Designing a minibinder against a Treponema sensor histidine kinase

The target was a sensor histidine kinase, possibly a single domain of it, from an unclassified Treponema.

Target sequence: MSYNLAPPDITKNTFASLIANLCTEFKEKSRIDFRISVLEGTDSSFLSEDEALNLYRIVQESFTNVLKHAGAGEVVTLIRNANGSEEKGLYIFISDDGKGFDAEKIDSKNHFGLKGMKKRADLIGAKFTVNSICGDGTQISIFKSAI

Starting binder: SRRRWRRLLARLFSFVIRQAFREYERLKEKLAKDDDLSPKEKKKILQKFSDAVDEIFEELKKLMREFDKQ

Co-folded model of the target and the binder:
């Protein structure tokens, strides 16, 4: 089911505010507490319009998976920069407290649209990692380098 | 076993993400109620928290790489 037939207006909004709007939208149509925190000093202004849109669609698909499959009560999204000795860029972490799944099984990857999300990440040179264990919820990590 | 270590690290990663989220929001709430600190001082405290989170995740990544070599 599509929530946004039109793309978000990323020329007038920060990336973080677009994701905050997604959290509000998903919280309003479910009983799941979608929450976001943007750590101080986070700067996403290096993202091109295409990069921001692709990241937005990955987050949107991640939230859709939670809605349809997780049985979660809460989803937290943490947005921060990597500013230490690591590559400089933007991290997006999404963690739910739902059922989880065996991420190593091919059927699970197909059912949760993981291949499609990985493909979007690859198109913009972003790193996409899924950590999930049955009984322990799901964590998605997305990293987009500022270079 | 490698499989058990990967599950332990995934649980730790999940815990750290969720704790960083909760403690950052709690810190923001405490600072919002503080009448003695300037906005600049509050931003500095929040930035120090952000730097600590970055350092923790950097160390977690090193640990994960070490276990993947085994």
């Amino acid at each position: 089911m599509s929530y946004n037939l039109a793309p978000p207006d990323i020329t007038k909004n920060t990336f973080a505010s677009l994701i905050a709007n997604l959290c509000t939208e998903f919280k309003e149509k479910s009983r799941i507490d979608f929450r976001i925190s943007v750590l101080e000093g986070t700067d996403s202004s290096f993202l091109s319009e295409d990069e921001a849109l692709n990241l937005y669609r990955i987050v949107q698909e991640s939230f859709t998976n939670v809605l349809k499959h997780a049985g979660a009560g809460e989803v937290v999204t943490l947005i921060r920069n990597a500013n230490g000795s690591e590559e400089k860029g933007l991290y997006i972490f999404i963690s739910d407290d739902g059922k989880g799944f065996d991420a190593e099984k091919i059927d699970s990857k197909n059912h949760f649209g993981l291949k499609g999300m990985k493909k979007r990440a690859d198109l913009i040179g972003a790193k996409f990692t899924v950590n999930s264990i049955c009984g322990d919820g799901t964590q998605i990590s997305i990293f987009k380098s500022a270079i | 076993s490698r499989r058990r270590w990967r599950r332990l690290l995934a649980r730790l990663f999940s815990f750290v993400i969720r704790q960083a989220f909760r403690e950052y929001e709690r810190l923001k709430e405490k600072l919002a109620k503080d009448d003695d600190l300037s906005p600049k001082e509050k931003k500095k405290i929040l930035q120090k928290f952000s730097d600590a989170v970055d350092e923790i995740f950097e160390e977690l990544k090193k640990l994960m790489r070490e276990f993947d070599k085994q």

All structures and binding effects described here were predicted by computation, and none was measured.

1. Compared with the incumbent (the best design so far, here the starting binder), the binder carrying Q47H showed a predicted loss of affinity. Gln47, on the binder's second helix, had packed against target Glu40, whereas histidine only grazed Glu40 and Gly41. The rigid ring probably fitted this loop less well than flexible glutamine.

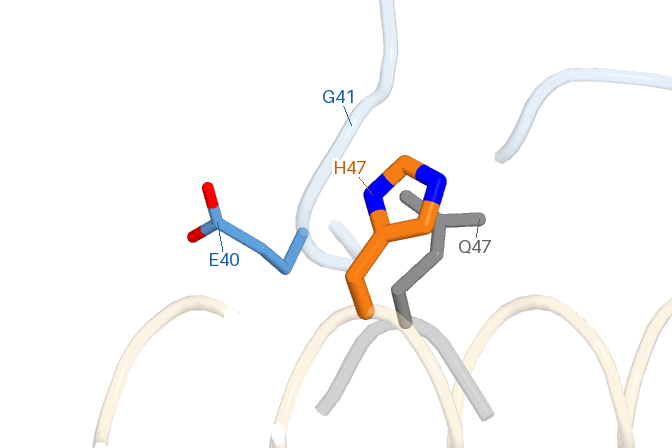
Q47H beside target Glu40 and Gly41, with the old side chain gray, the new one orange and target residues blue. Throughout, dashed lines are the polar contacts of just the one model drawn; the text goes by what most predictions agree on, which may be fewer bonds.

2. For R22Y, binding was expected to rise. Arg22, on the first helix, had hardly reached target Glu74, but tyrosine packed against it and formed a hydrogen bond. Binder Ala10 and Arg11 also gained packing on target Asn131 and Ile133, respectively. The closer fit may explain the gain, and this variant became the incumbent.

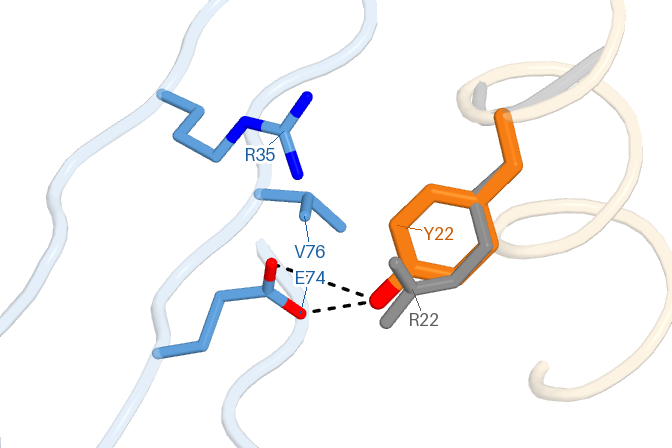
R22Y with target Arg35, Glu74 and Val76.

3. In the Y24L variant, modelled binding was weaker than in the incumbent. Leucine kept the first-helix tyrosine's packing on target Leu39 but could not reproduce its hydrogen bond to the backbone of target Glu40. Despite new contacts elsewhere, the variant was dropped, suggesting that hydrophobic packing alone was insufficient here.

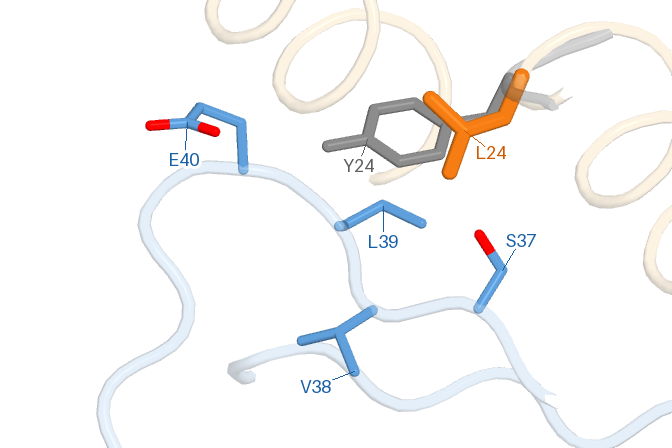
Y24L with target Ser37, Val38, Leu39 and Glu40.

4. Following R11A, F21W and Y22F, the binder was predicted to bind far less tightly. No reliable bound structure emerged, so the new contacts were unknown. The replacements removed the groups that bonded to target Asp136 and Glu74 and enlarged the ring lying on target Arg35, Ile36, Ser37 and Val76. None could be blamed individually.

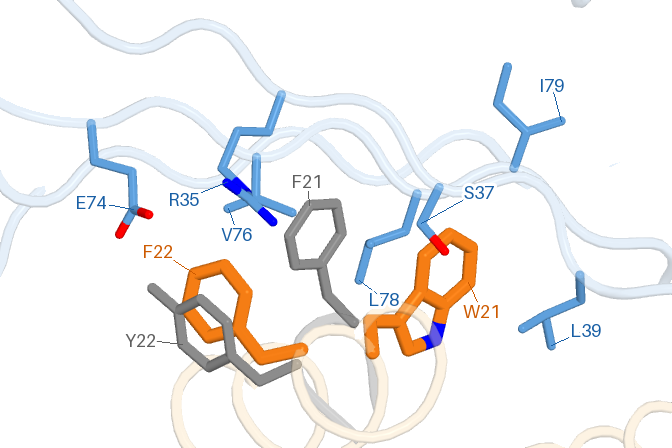
F21W and Y22F with nearby target residues, including Arg35, Ser37, Glu74 and Val76.

5. Relative to the incumbent, the binder carrying D54N showed essentially no change in predicted affinity. On the second helix, Asp54's salt bridge to target Arg80 became a hydrogen bond, and its bond to the backbone of target Asn83 gave way to packing. The charge appeared dispensable, but the incumbent stayed.

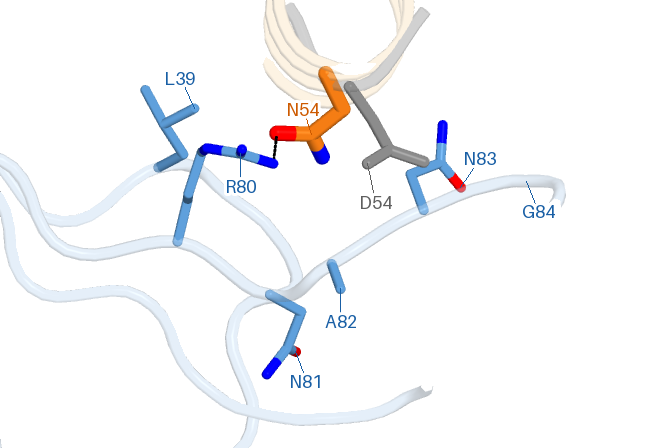
D54N with target Leu39 and the stretch from Arg80 to Gly84.

6. For A10I, E23G and D54N together, binding was expected to improve. Isoleucine, on the first helix, kept alanine's contact with target Asn131 and also reached hydrophobic Ile133. Binder position 23 had no stable target contact before or after, and Asn54 behaved as in variant 5. Since D54N alone had been neutral, the added packing was a plausible but unisolated cause. All three replacements were carried forward.

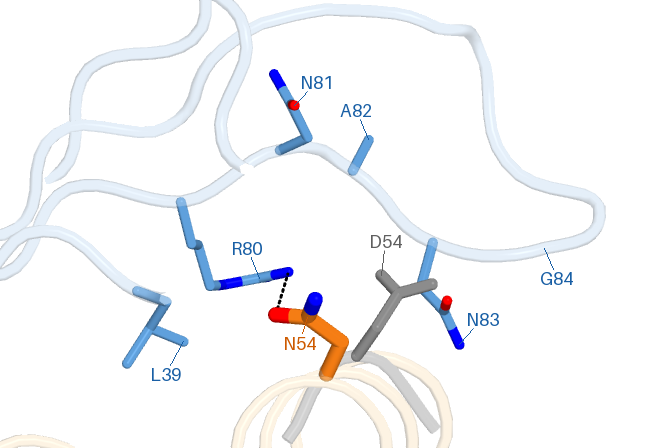
D54N with target residues including Arg80, Asn83 and Gly84.

7. In the variant with Y24N, S50A and E58D, modelled binding was stronger than in the incumbent. Binder Asn24 kept tyrosine's contacts with target Leu39 and the Val38 backbone, exchanging a bond to the Glu40 backbone for one to Ser37. On the second helix, Ala50 lost serine's hydrogen bond but still packed on target Leu39 and Glu40. The shorter Asp58 settled against the target's Gly84–Glu86 loop and added a bond to the Ser85 backbone, despite the like charge of Glu86. The three jointly made the new incumbent.

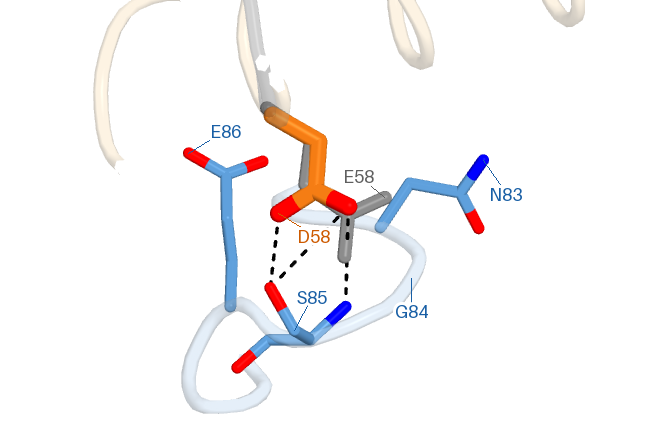
E58D with target Asn83, Gly84, Ser85 and Glu86.

8. Following F21G, N24E and L46Y, the binder was predicted to hold the target much less tightly. Glycine gave up most of Phe21's packing on the target strands. Binder Glu24 still bonded to target Ser37 but lost the Val38 backbone and Leu39, while Tyr46 packed on target Glu40 as leucine had. The damage probably lay in the first helix, where glycine could also have loosened the fold.

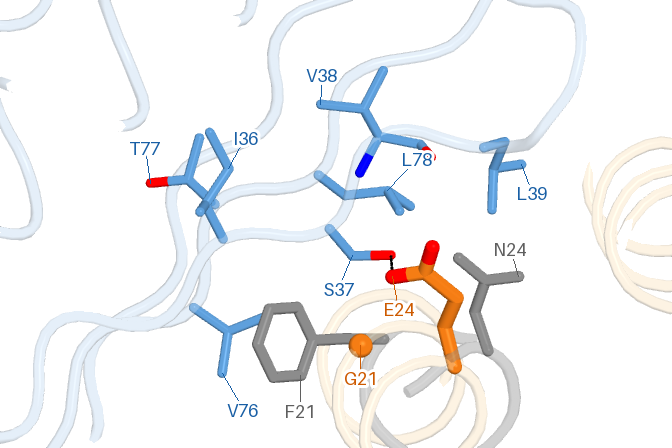
F21G and N24E with target residues including Ile36, Ser37, Val38, Leu39 and Val76.

9. Against the incumbent, the binder carrying S14T, F21W and N24V showed a large predicted loss of affinity. Binder Thr14, like serine, only brushed the target near Gln139. Trp21 retained phenylalanine's packing and added a bond to the backbone of target Ile36, but Val24 lost asparagine's bonds to target Ser37 and Val38. That loss echoed variant 3, although tryptophan's bulk may also have mattered.

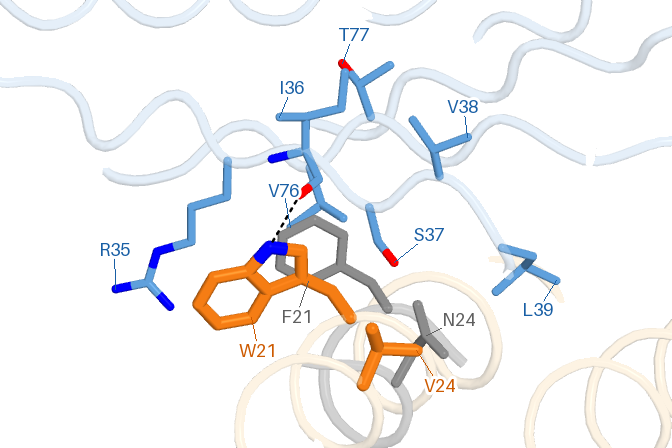
F21W and N24V with the target strand from Arg35 to Leu39, plus Val76 and Thr77.

10. For F13Y, I17M and Q47I, binding was expected to fall. On the first helix, Tyr13 kept target Phe93 but lost Gln139, while Met17 reached target Leu78 as well as Phe93. Binder Ile47 still packed on target Glu40 but lacked glutamine's bond to its backbone. Extra hydrophobic contact apparently did not offset the losses.

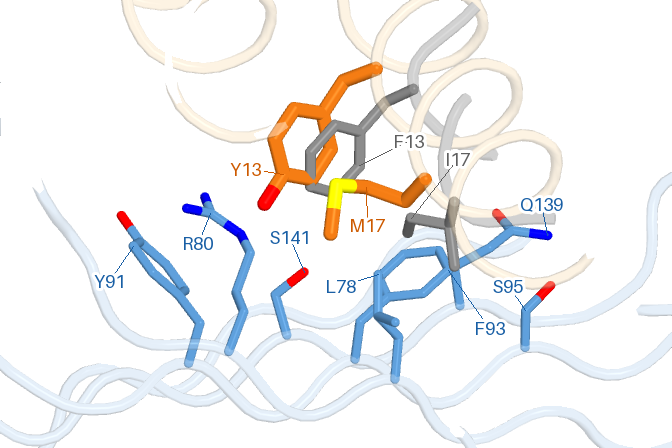
I17M and F13Y with target residues including Leu78, Phe93 and Gln139.

11. In the variant with R11L, Q47E and F57N, modelled binding was far weaker than in the incumbent. Binder Leu11 gave up the salt bridge to target Asp136, and Glu47 put a negative charge beside target Glu40. On the second helix, Phe57 had covered target Leu78, Arg80 and Phe93, but small, polar asparagine retained only Arg80. Each replacement could have contributed.

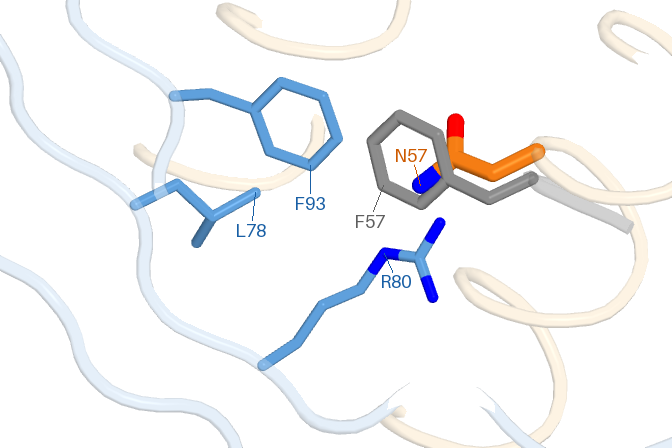
F57N with target Leu78, Arg80 and Phe93.

12. Following L46M, the binder was predicted to bind about as tightly as the incumbent. Methionine packed on target Glu40 much as leucine had, so this second-helix position seemed to accept either hydrophobic shape. The replacement was not kept.

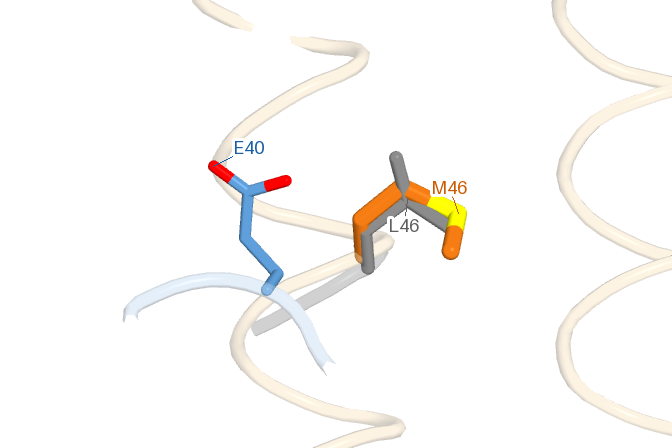
L46M beside target Glu40.

13. Compared with the incumbent, the binder carrying F13H, V53A and K61Q showed little change in predicted affinity. Binder His13 stayed on target Phe93 but left Gln139. On the second helix, Ala53 largely withdrew from target Leu39, where binder Phe49 now packed, perhaps compensating. Gln61 stayed against target Glu86 without lysine's bond to Tyr91. The incumbent remained.

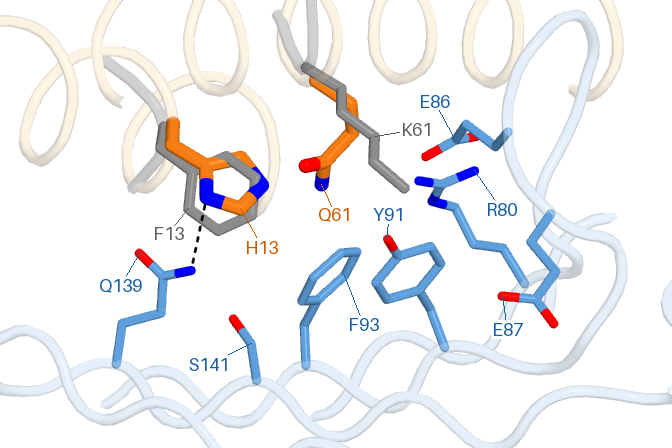
K61Q and F13H with target residues including Glu86, Tyr91, Phe93 and Gln139.

14. For L46R, binding was expected to hold roughly steady. Arginine preserved leucine's packing on target Glu40 and added a salt bridge. Such a pair may gain little when its charges must give up water to form it. The replacement was not adopted.

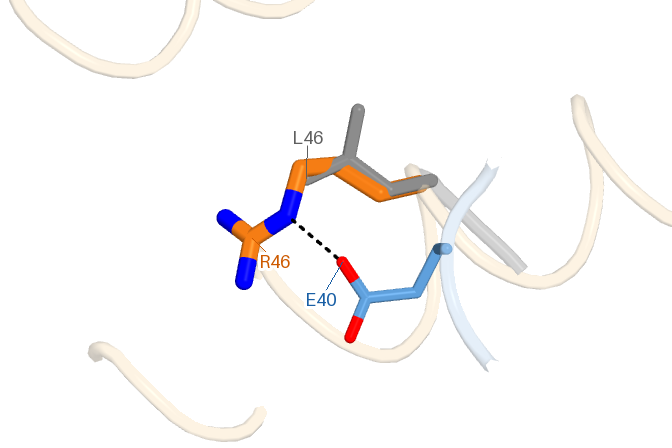
L46R beside target Glu40.

15. In the variant with R11K, Y22W and F57M, modelled binding was weaker than in the incumbent. Binder Lys11 preserved arginine's contacts with target Ile133 and Asp136. Trp22 packed on target Arg35 and Glu74 without tyrosine's hydrogen bond, and Met57 kept target Arg80 and Phe93 but lost Leu78. The latter two replacements were the likelier causes.

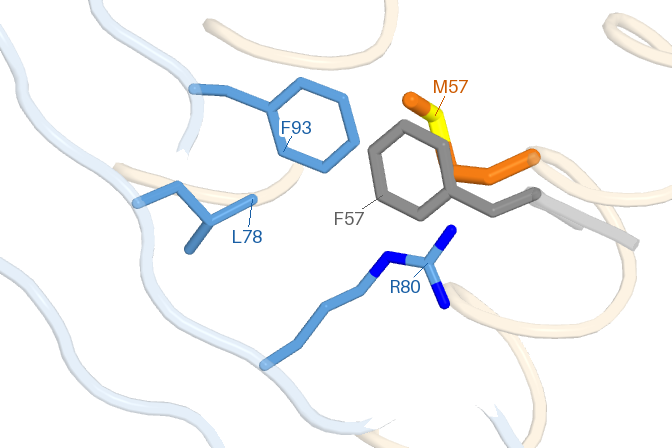
F57M with target Leu78, Arg80 and Phe93.

16. Following R11H, F21M and N54H, the binder was predicted to bind less tightly. Binder His11 made a hydrogen bond to target Asp136 in place of the salt bridge, and Met21 lost target Ile36. His54 kept the bond to target Arg80 and added one to the Asn81 backbone. Binder Gln47 and Asp58 also lost bonds to the target backbone, so the cost could not be localized.

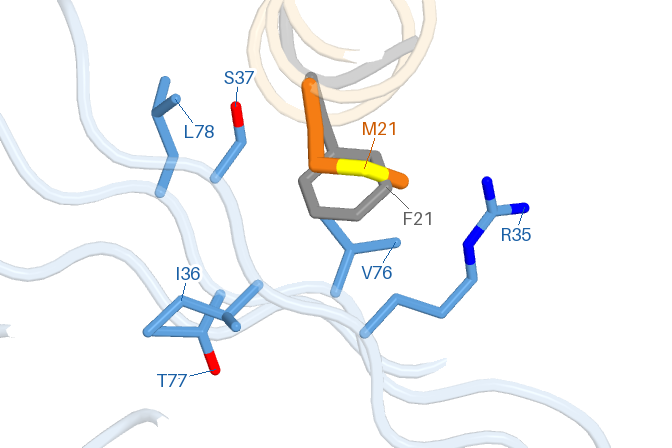
F21M with target residues including Arg35, Ile36, Ser37 and Val76.

17. Relative to the incumbent, the binder carrying F57L showed a drop in predicted affinity. Leucine touched target Arg80 but reached neither Leu78 nor Phe93, and neighboring binder Asp58 exchanged its bonds to target Ser85 for a salt bridge to Arg80. This lone replacement suggested that the patch needed the breadth of an aromatic ring, consistent with variants 11 and 15.

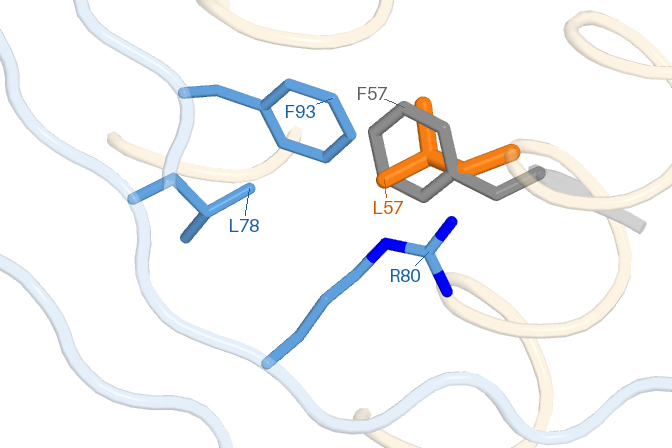
F57L with target Leu78, Arg80 and Phe93.

18. For Y22H, binding was expected to stay about level. Histidine lost tyrosine's hydrogen bond and only skimmed target Arg35, Glu74 and Val76. The contacts did not explain this tolerance, which cast doubt on the Glu74 bond as the source of the gain in variant 2. Tyrosine was retained.

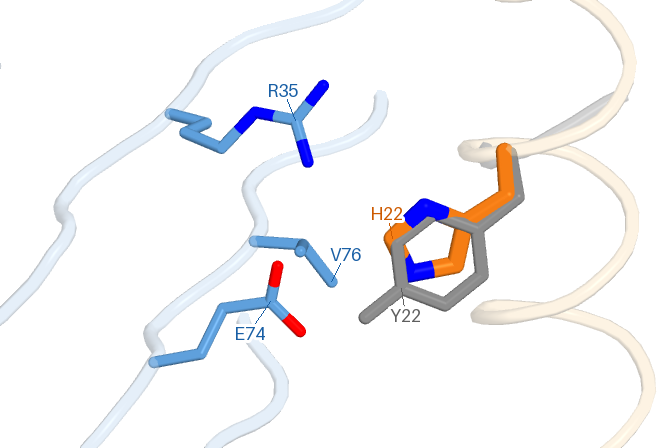
Y22H with target Arg35, Glu74 and Val76.

19. In the variant with R7Q, F13H and F21A, modelled binding was about as strong as in the incumbent. Gln7, on the first helix, packed on target Ile133 as arginine had, and His13 kept target Phe93 while adding a hydrogen bond to Gln139. Ala21 surrendered most of phenylalanine's packing, but binder Ile17 reached target Leu78 and Tyr22 spread onto target Arg35 and Val76. These gains may have compensated. The incumbent stayed.

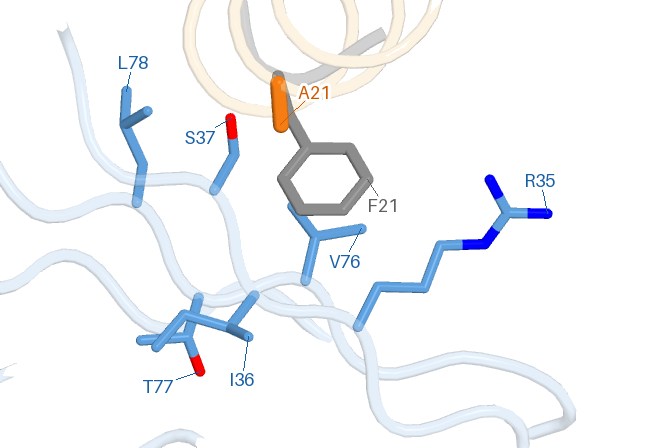
F21A with target residues including Arg35, Ser37, Val76 and Leu78.

The best design overall was variant 7, carrying A10I, R22Y, E23G, Y24N, S50A, D54N and E58D. It was predicted to bind far better than the starting binder, with a confidently modelled interface.

Final binder: SRRRWRRLLIRLFSFVIRQAFYGNERLKEKLAKDDDLSPKEKKKILQKFADAVNEIFDELKKLMREFDKQ

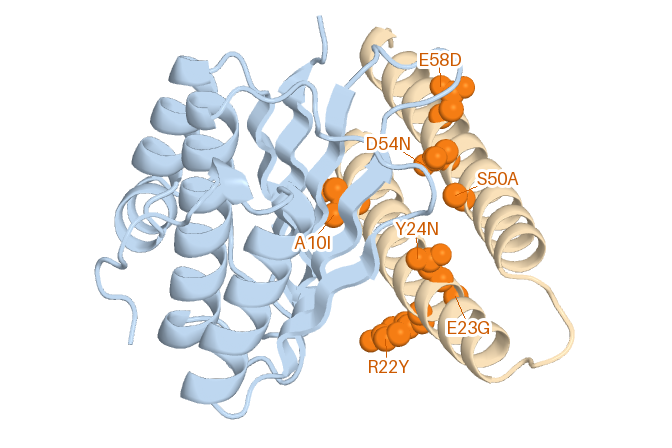
The final complex, with the target pale blue, the binder pale orange and side chains that differ from the start as orange spheres.

The predictions favored broad hydrophobic cover of the target's strands, bordered by hydrogen bonds to its backbone. The clearest preferences were for phenylalanine at binder position 57, over target Leu78, Arg80 and Phe93; a polar group at 24 able to bond to the backbone around target Val38 and Glu40; glutamine at 47 against target Glu40; and tyrosine or histidine, rather than arginine, at 22. Binder Ile10 on target Ile133 and Asp58 on the Ser85 loop were favored only in combinations. Binder Arg11 and Arg18 paired with target Asp136 and Glu74, though neither was tested alone. Binder Phe21 packed widely on the strands, yet alanine was tolerated there in one combination.

The predictions argued against shrinking binder position 57 or making 24 purely hydrophobic and, less certainly, against glycine or tryptophan at 21 and an acid at 47. Salt bridges from binder positions 46 and 54 brought no clear predicted benefit, so an added contact did not by itself make a better design.